Side-chain requirements of a minibinder against a Streptomyces AIM24 family protein

The surface covered by the binder was made up mostly of β-strands and the loops adjoining them, on an AIM24 family protein from Streptomyces, or possibly one domain of it. The binder was an 82-residue, three-helix miniprotein. All structures and binding outcomes described here were computed rather than measured.

Target sequence: MLTTKDEHGGRLLHAFNVTSGYAESCTVAEKGKALFGGERLHLAGASAAMLPLGLAAGGLHIAYATAEITGIADGRVTFRSLGDEAVVAVDGRARCEGAKSSYEGGRTILRVRRGEFTVRKG

Starting binder: SDSTAELIAVYREARRAIEVLFRAYEVLERRRDFPLYKRIDNRIADYLAALRRGDSDRENIRASRRFIREARADAREVAALV

Predicted structure:
């Protein structure tokens, strides 16, 4: 695994599973602190994933997501899930059709059981 | 950010190229084409090292586009073996 930073300090975590035929499921930590709120990352065999950490995109500040960004537009970000459930944490208010939503500590937590979904500001 | 969308797009394209190369490893091991295996392995390692050093969005985009071109050429070479 490695992380890249954009010009605003937002990060993308790059994860790789070289092993063909086997999916991997793990939690990720950085300096002893859980990333992605302690959620499991699921990665198919012979696959790679790129996941946001503190990333500004589409007018949203994505604290973390266990799904990959597939599109960015004004006021919204589209994701593709890696597993059965994706978790997206957005600073401030956000909404997603069909998601279980909670708001805690200034952050919206979205749990989504769809393969592809859009998160909107507000 | 004006460069973040471009970064994500080019990184997604590079990841797809890497995934093709990951599948190539099994073919190359079976065929005992170790020179090509090593070249591909080194290409991925060099690209990831460039991303770890990444000095700017522009540098990372450029490194990714170069990697994509080279990785696709490698993939075509492996496909020609099958």
């Amino acid at each position: 695994m490695l992380t890249t930073k954009d010009e605003h300090g937002g990060r993308l975590l790059h994860a790789f599973n070289v092993t063909s035929g086997y999916a991997e499921s793990c939690t990720v930590a950085e300096k002893g602190k859980a990333l992605f709120g302690g959620e499991r990352l699921h990665l198919a065999g012979a696959s790679a994933a790129m996941l946001p950490l503190g990333l500004a995109a589409g007018g949203l500040h994505i604290a973390y997501a266990t799904a990959e960004i597939t599109g960015i537009a004004d006021g919204r970000v589209t994701f593709r899930s890696l597993g059965d459930e994706a978790v997206v944490a957005v600073d401030g208010r956000a909404r997603c059709e069909g998601a279980k939503s909670s708001y805690e500590g200034g952050r919206t937590i979205l749990r989504v059981r769809r393969g592809e979904f859009t998160v909107r500001k507000g | 950010s004006d460069s973040t969308a471009e970064l994500i797009a080019v990184y997604r394209e590079a990841r797809r190229a890497i995934e093709v190369l990951f599948r190539a490893y099994e073919v190359l091991e079976r065929r005992r084409d170790f020179p090509l295996y090593k070249r591909i392995d080194n290409r991925i390692a060099d690209y990831l090292a460039a991303l770890r050093r990444g000095d700017s969005d522009r540098e990372n985009i450029r490194a990714s586009r170069r990697f994509i071109r080279e990785a696709r050429a490698d993939a075509r070479e492996v496909a020609a073996l099958v």

Helix 1 of the binder ran from the target's Asp6, past His14 and Met50, to Phe16, Ala48 and Val18. Helix 2 rested near the target's Leu2, and helix 3 reached Asp6 and Glu7. Each trial made replacements in the best binder so far, termed the template.

The first trial introduced S1E/D2N/Y11L/R15M. Binder Ser1 had touched the target's His8, Asp2 had no lasting partner, and Tyr11 lay against the target's Thr4, Leu12, His14 and Met50. Binder Arg15 had contacted Ala48 and Ala49, with a hydrogen bond to the Ala48 backbone and a salt bridge to Glu68. Relative to the starting design, predicted affinity was raised, and this variant became the template. Leu11 kept the target's His14 and Met50, Met15 settled on His14, Phe16 and Ala48, and the first two residues made little contact. Flexible nonpolar side chains may have suited this largely hydrophobic patch, although no single replacement could be credited.

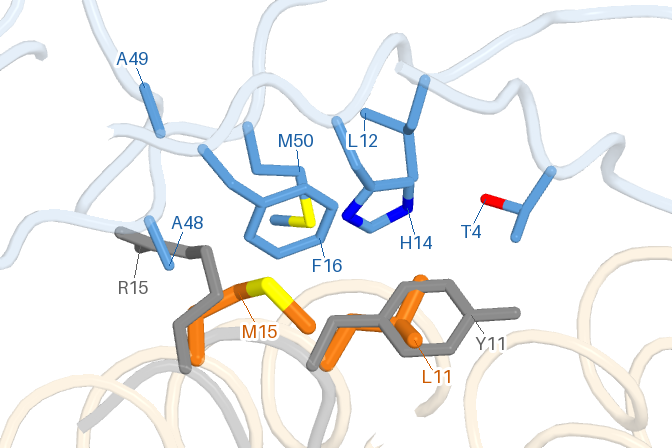
R15M and Y11L near the target's His14, Phe16, Ala48 and Met50, with old side chains in gray, new ones in orange and target residues in blue. In every panel, a dashed line is a polar contact in that particular model; the text counts only contacts that most of the models share.

In I18M/E19Q, binder Ile18 had rested on the target's Ala48, while Glu19 lay against Ser47 and Ala48 and hydrogen-bonded to the Ala48 backbone. There was reason to expect weaker binding from this pair. Met18 contacted the target's Phe16 instead, Gln19 preserved the contacts of the glutamate, and binder Phe22 lost the target's Asn17. These small shifts offered no clear explanation.

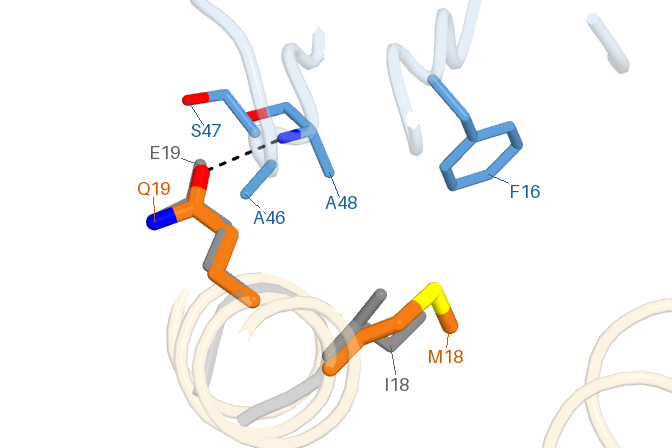
E19Q and I18M beside the target's Phe16, Ser47 and Ala48.

The next trial combined L11I/R16G/F22Y/R23E. Binder Leu11 had contacted the target's His14 and Met50, Arg16 had bonded to the Ala48 backbone and Glu68, and Arg23 had touched Ala46. Binder Phe22 had spanned the target's Phe16, Asn17, Val18, Ala46 and Ser47. The predicted effect on affinity was strongly detrimental, and no reliable binding arrangement emerged. The loss of the arginine's bonds, a helix-weakening glycine or an added hydroxyl on the closely packed ring could each have contributed.

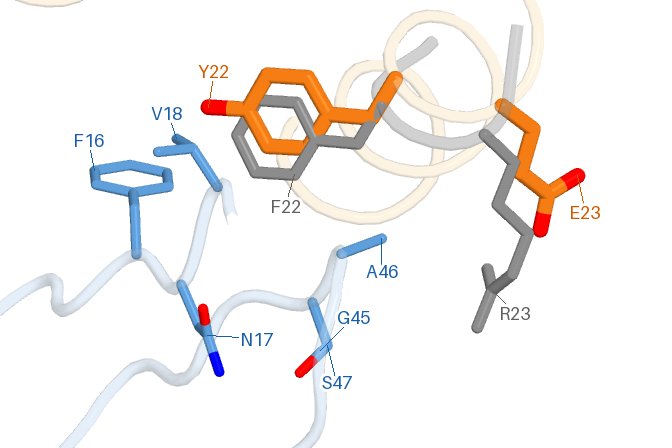
F22Y and R23E with the target's Phe16, Asn17, Val18, Ala46 and Ser47.

E1A/D57N altered binder Glu1, which only grazed the target's His8, and binder Asp57, which lay against Asp6 and Glu7 and hydrogen-bonded to the Glu7 backbone. Relative to the template, modelled affinity rose, and both replacements were carried forward. Ala1 made no lasting contact, whereas Asn57 kept the aspartate's contacts without placing a negative charge beside the target's Glu7. Relief of that repulsion was the likeliest reason, though it was not tested alone.

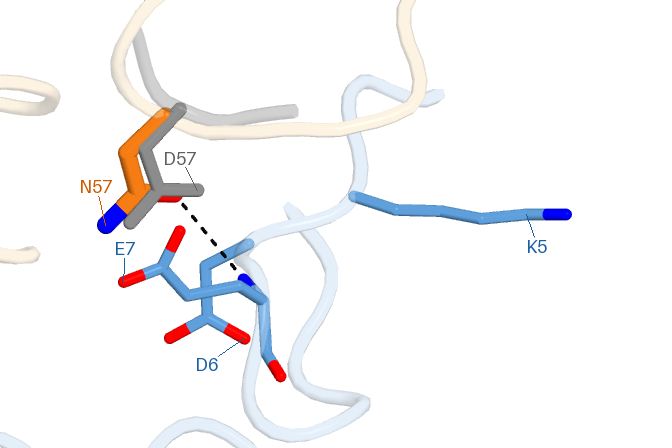
D57N next to the target's Lys5, Asp6 and Glu7.

M15K/N57D changed binder Met15, which sat on the target's His14, Phe16 and Ala48, and Asn57, which adjoined Asp6 and Glu7. Binding was expected to weaken. Lys15 bonded to the target's Ala48 backbone and Glu68, much as the original arginine had, but left His14 and Phe16. Asp57 again brought like charges together. The result suggested that a salt bridge did not repay the lost nonpolar packing and renewed repulsion combined.

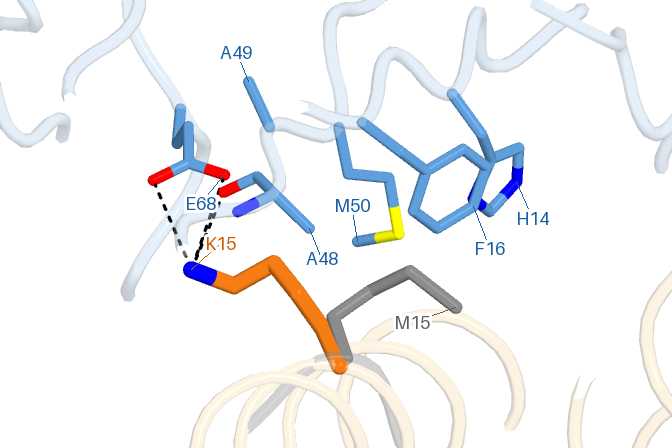
M15K among the target's His14, Phe16, Ala48 and Glu68.

In A5N/R12H/L51G/R52Y, binder Ala5 had only brushed the target's Ile72, and Leu51 had lightly touched Leu2, Thr3, Thr4 and His14. Binder Arg12 had rested on Thr70 and hydrogen-bonded to the Ile69 backbone, close to the like-charged Arg80, while Arg52 lay on Leu2. The computed effect on affinity was severely detrimental. Every new residue nevertheless found a partner on the target: Asn5 met Ile72, Gly51 bonded backbone to backbone with Lys5, and Tyr52 covered Leu2 and Thr3. His12 kept the Ile69 bond but exchanged Thr70 for Met50 and Glu68. Binder Leu11 and Ile18 lost the target's His14 and Ala48, respectively, so disturbed central packing may have outweighed these gains.

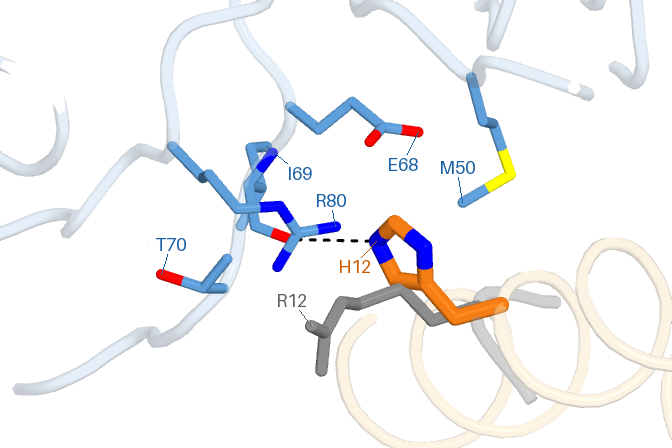
R12H near the target's Met50, Glu68, Ile69 and Thr70.

R12M/M15L again replaced binder Arg12, the partner of the target's Ile69 and Thr70, together with Met15, the partner of His14, Phe16 and Ala48. Predicted affinity fell below that of the template. Met12 lay on the target's Met50 and Glu68 without the backbone hydrogen bond, and Leu15 covered Phe16, Ala48, Ala49 and Met50 but not His14. Hydrophobicity alone was apparently insufficient, and reach and shape probably mattered too.

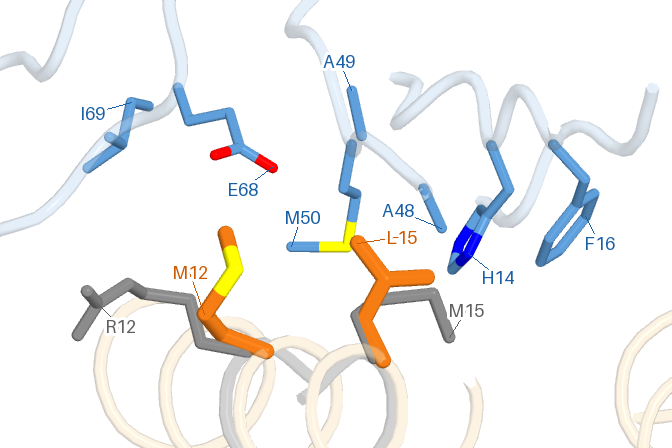
M15L and R12M with the target's His14, Phe16, Ala48, Met50 and Glu68.

R12V/E26D paired another replacement of binder Arg12, at the target's Ile69 and Thr70, with one of Glu26, which scarcely reached Ser20. There was reason to expect much weaker binding. Asp26 gained a hydrogen bond to the target's Ser20, but Val12 only skimmed Met50 and Ile69. Valine was probably too short to stand in for arginine, and its branching is also less favorable in a helix.

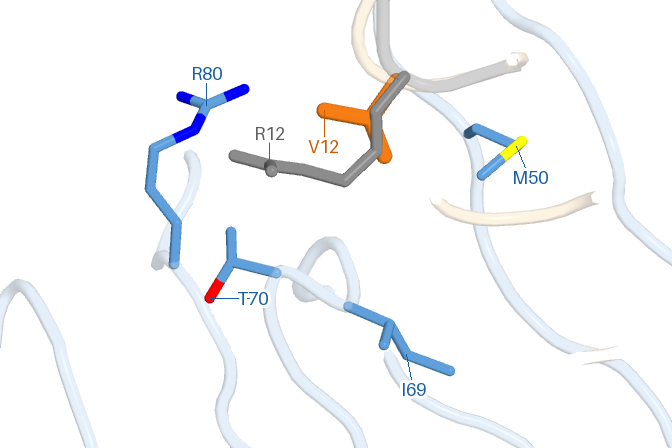
R12V facing the target's Met50, Ile69, Thr70 and Arg80.

R52Y/N60D involved binder Arg52, which lay on the target's Leu2, and Asn60, in slight contact with the target's Thr4 and Lys5. The predicted effect was a large loss of affinity. Tyr52 still lay on Leu2 and Asp60 still grazed Lys5, while binder Ile8 and Leu11 lost the target's Leu12 and Thr4, respectively. The contacts did not account for so large a change.

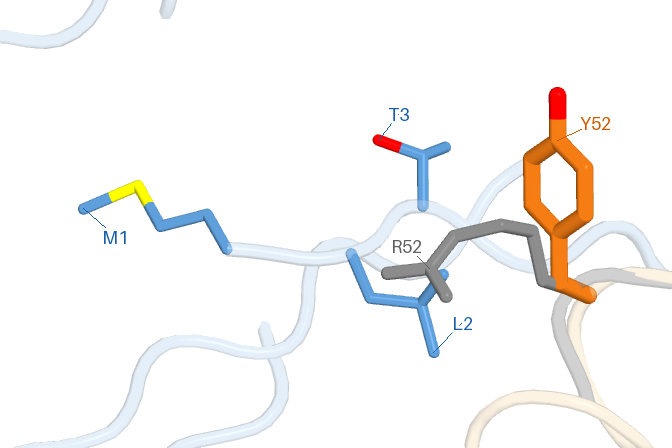
R52Y beside the target's Met1, Leu2 and Thr3.

In I18Q/E19K, binder Ile18 had packed against the target's Phe16 and Ala48, and Glu19 against Ser47 and Ala48, with its backbone-directed hydrogen bond. Relative to the template, computed affinity was sharply lowered. Gln18 and Lys19 kept only glancing contact with Phe16 and Ala48, respectively, and binder Thr4 and Leu7 parted from the target's Asp6. Glutamine was presumably too polar for the aromatic surface, and lysine cannot accept a hydrogen bond as glutamate can.

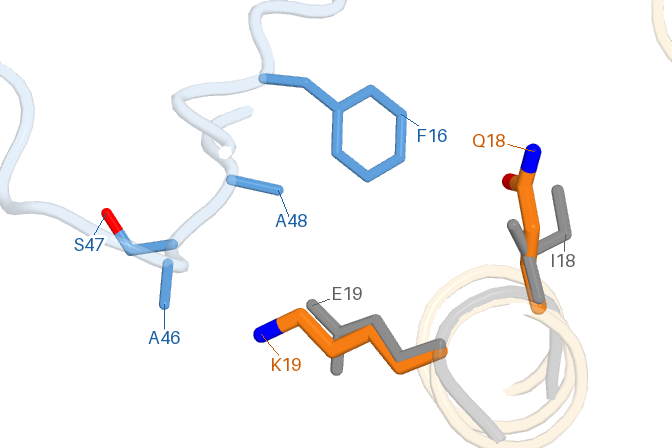
E19K and I18Q near the target's Phe16, Ser47 and Ala48, with the earlier binder superimposed on the new pose.

T4I/R16Y/E19I/R23Q replaced binder Thr4, which hydrogen-bonded to the target's Asp6, and Arg16 and Glu19, which both bonded to the Ala48 backbone. Arg16 had also paired with the target's Glu68, whereas Arg23 only brushed Ser20 and Ala46. Binding was expected to be far weaker, and the binder could not be placed with confidence. Removing polar anchors at both the beginning and the middle of helix 1 was a plausible cause.

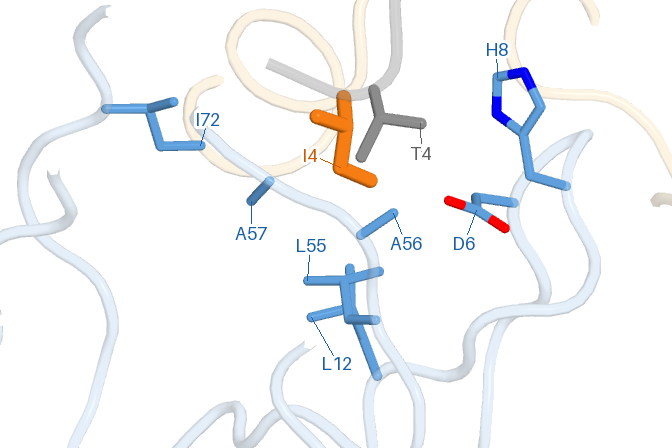
T4I with the target's Asp6, His8, Leu12, Leu55 and Ile72.

R12E/L48R reversed the charge of binder Arg12, which contacted the target's Ile69 and Thr70 near Arg80, and replaced Leu48, which lay on Leu2 and Phe16. The modelled effect on affinity was strongly unfavorable. Glu12 formed a salt bridge with the target's Arg80, but lost Ile69 and Thr70 and approached the like-charged Glu68. Arg48 kept the leucine's partners while bringing a charge to a nonpolar site. One repulsion had seemingly been traded for another, at the cost of a hydrogen bond.

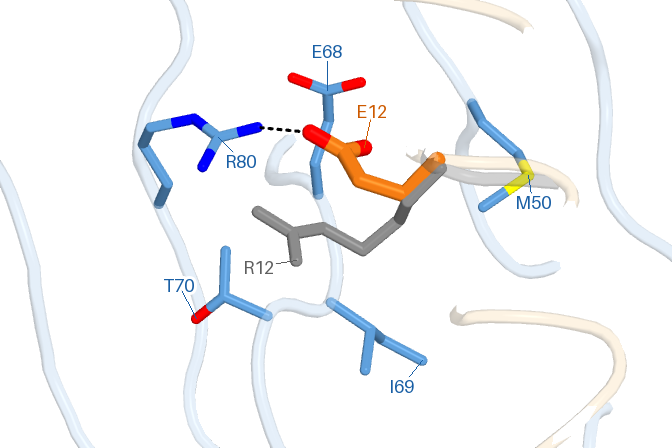
R12E near the target's Glu68, Ile69, Thr70 and Arg80.

R16D/E19V changed binder Arg16 and Glu19, both hydrogen-bonded to the target's Ala48 backbone, with Arg16 also bridging to Glu68. Predicted affinity dropped far below that of the template. Asp16 found no stable partner, and Val19 lay on the target's Ala46, Ser47 and Ala48 without a hydrogen bond. Binder Thr4 also lost the target's Asp6. Nonpolar contact apparently could not replace the polar bonds in this region.

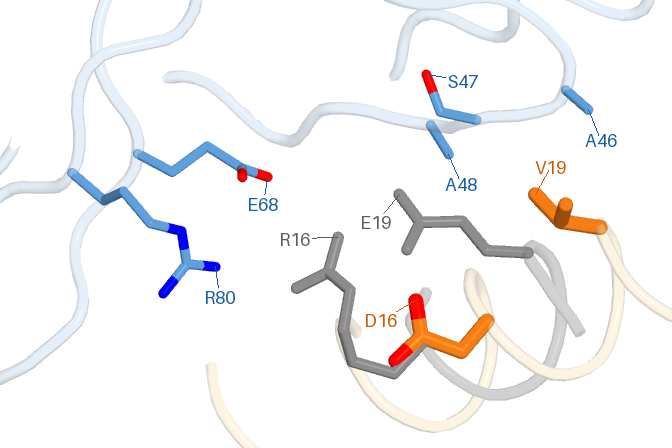
E19V and R16D with the target's Ala46, Ser47, Ala48 and Glu68.

In Y25A/E26I, binder Tyr25 had rested on the target's Val18, and Glu26 had just reached Ser20. There was reason to expect weaker binding. Ile26 packed against Ser20, but Ala25 no longer reached the target, and binder Arg16 lost its salt bridge to the target's Glu68. The aromatic ring may have helped to seat this end of the helix.

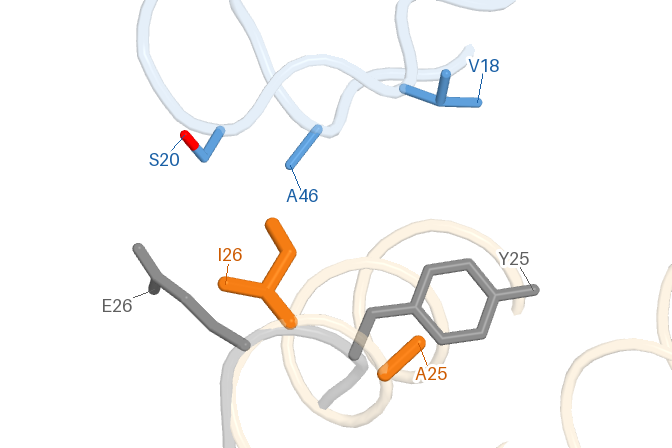
E26I and Y25A beside the target's Val18, Ser20 and Ala46.

N2H/F22E/R23S/L48D altered binder Asn2 and Arg23, which had only marginal contacts, along with Phe22, spread over the target's Phe16 to Val18, Ala46 and Ser47, and Leu48, on Leu2 and Phe16. The predicted effect on affinity was severely detrimental. The binder shifted, His2, Glu22 and Ser23 made no lasting contacts, and Asp48 retained only the target's Leu2. Placing carboxylates against the hydrophobic surface around the target's Phe16 was the probable cause.

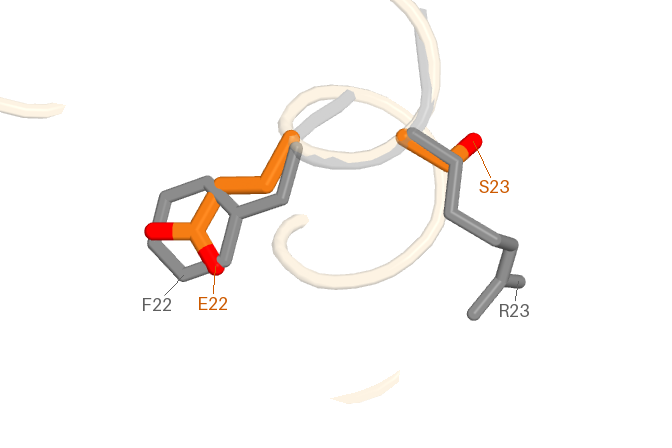
F22E and R23S, with the earlier binder superimposed on the new pose and no target residues drawn.

T4S/N60R replaced binder Thr4, which both touched and hydrogen-bonded to the target's Asp6, and Asn60, which grazed the target's Thr4 and Lys5. Relative to the template, predicted affinity was lowered. Ser4 kept the hydrogen bond but not the packing, and Arg60 lay on the target's Thr4 and bonded to the Lys5 backbone. Binder Leu7 lost Asp6, and Ile8 and Arg12 lost Ile69. Either the missing methyl group or the bulky arginine may have unseated helix 1.

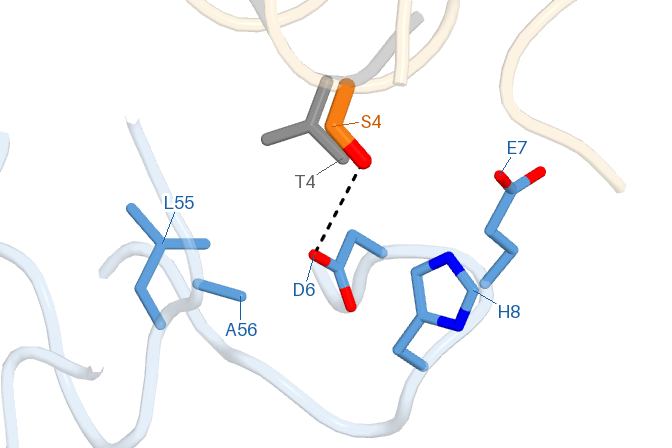
T4S near the target's Asp6, Glu7, His8 and Leu55.

The best design overall was therefore the template from the fourth trial, which differed from the start by S1A/D2N/Y11L/R15M/D57N. It was predicted to bind far better than the starting design, through a confidently modelled interface.

Final binder: ANSTAELIAVLREAMRAIEVLFRAYEVLERRRDFPLYKRIDNRIADYLAALRRGDSNRENIRASRRFIREARADAREVAALV

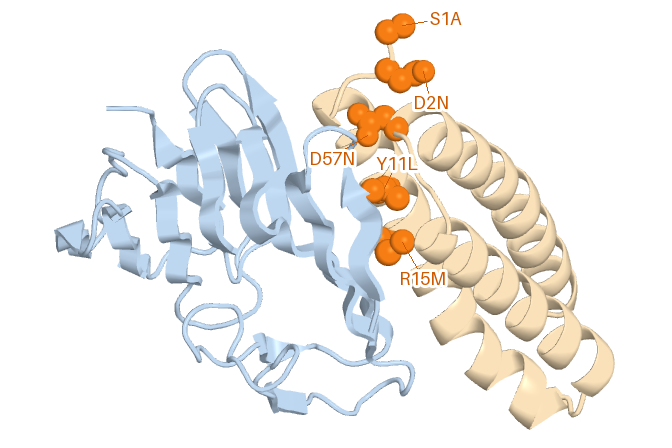
The final complex, with the target in pale blue, the binder in pale orange and side chains that differ from the start as orange spheres.

The predictions favored a binder whose first helix presented a nonpolar stripe to the target: Ile8 on Leu12 and Ile69, Leu11 and Met15 on His14 and its neighbors, Ile18 and Phe22 around Phe16, and Tyr25 on Val18. Binder Leu48 extended this cover to the target's Leu2. Polar anchors flanked the stripe, with threonine at binder position 4 for the target's Asp6, arginine at 12 for the Ile69 backbone and Thr70, arginine at 16 for Glu68 and the Ala48 backbone, and glutamate at 19 for the same backbone. Beside the target's acidic Asp6 and Glu7, neutral asparagine was preferred at binder position 57. Because replacements were always made in groups, each of these preferences remained an inference. The predictions argued against charged or polar groups in the nonpolar stripe, shorter side chains at the anchors and negative charge near the target's Glu7, and a new salt bridge or hydrogen bond was generally a poor exchange for established contacts.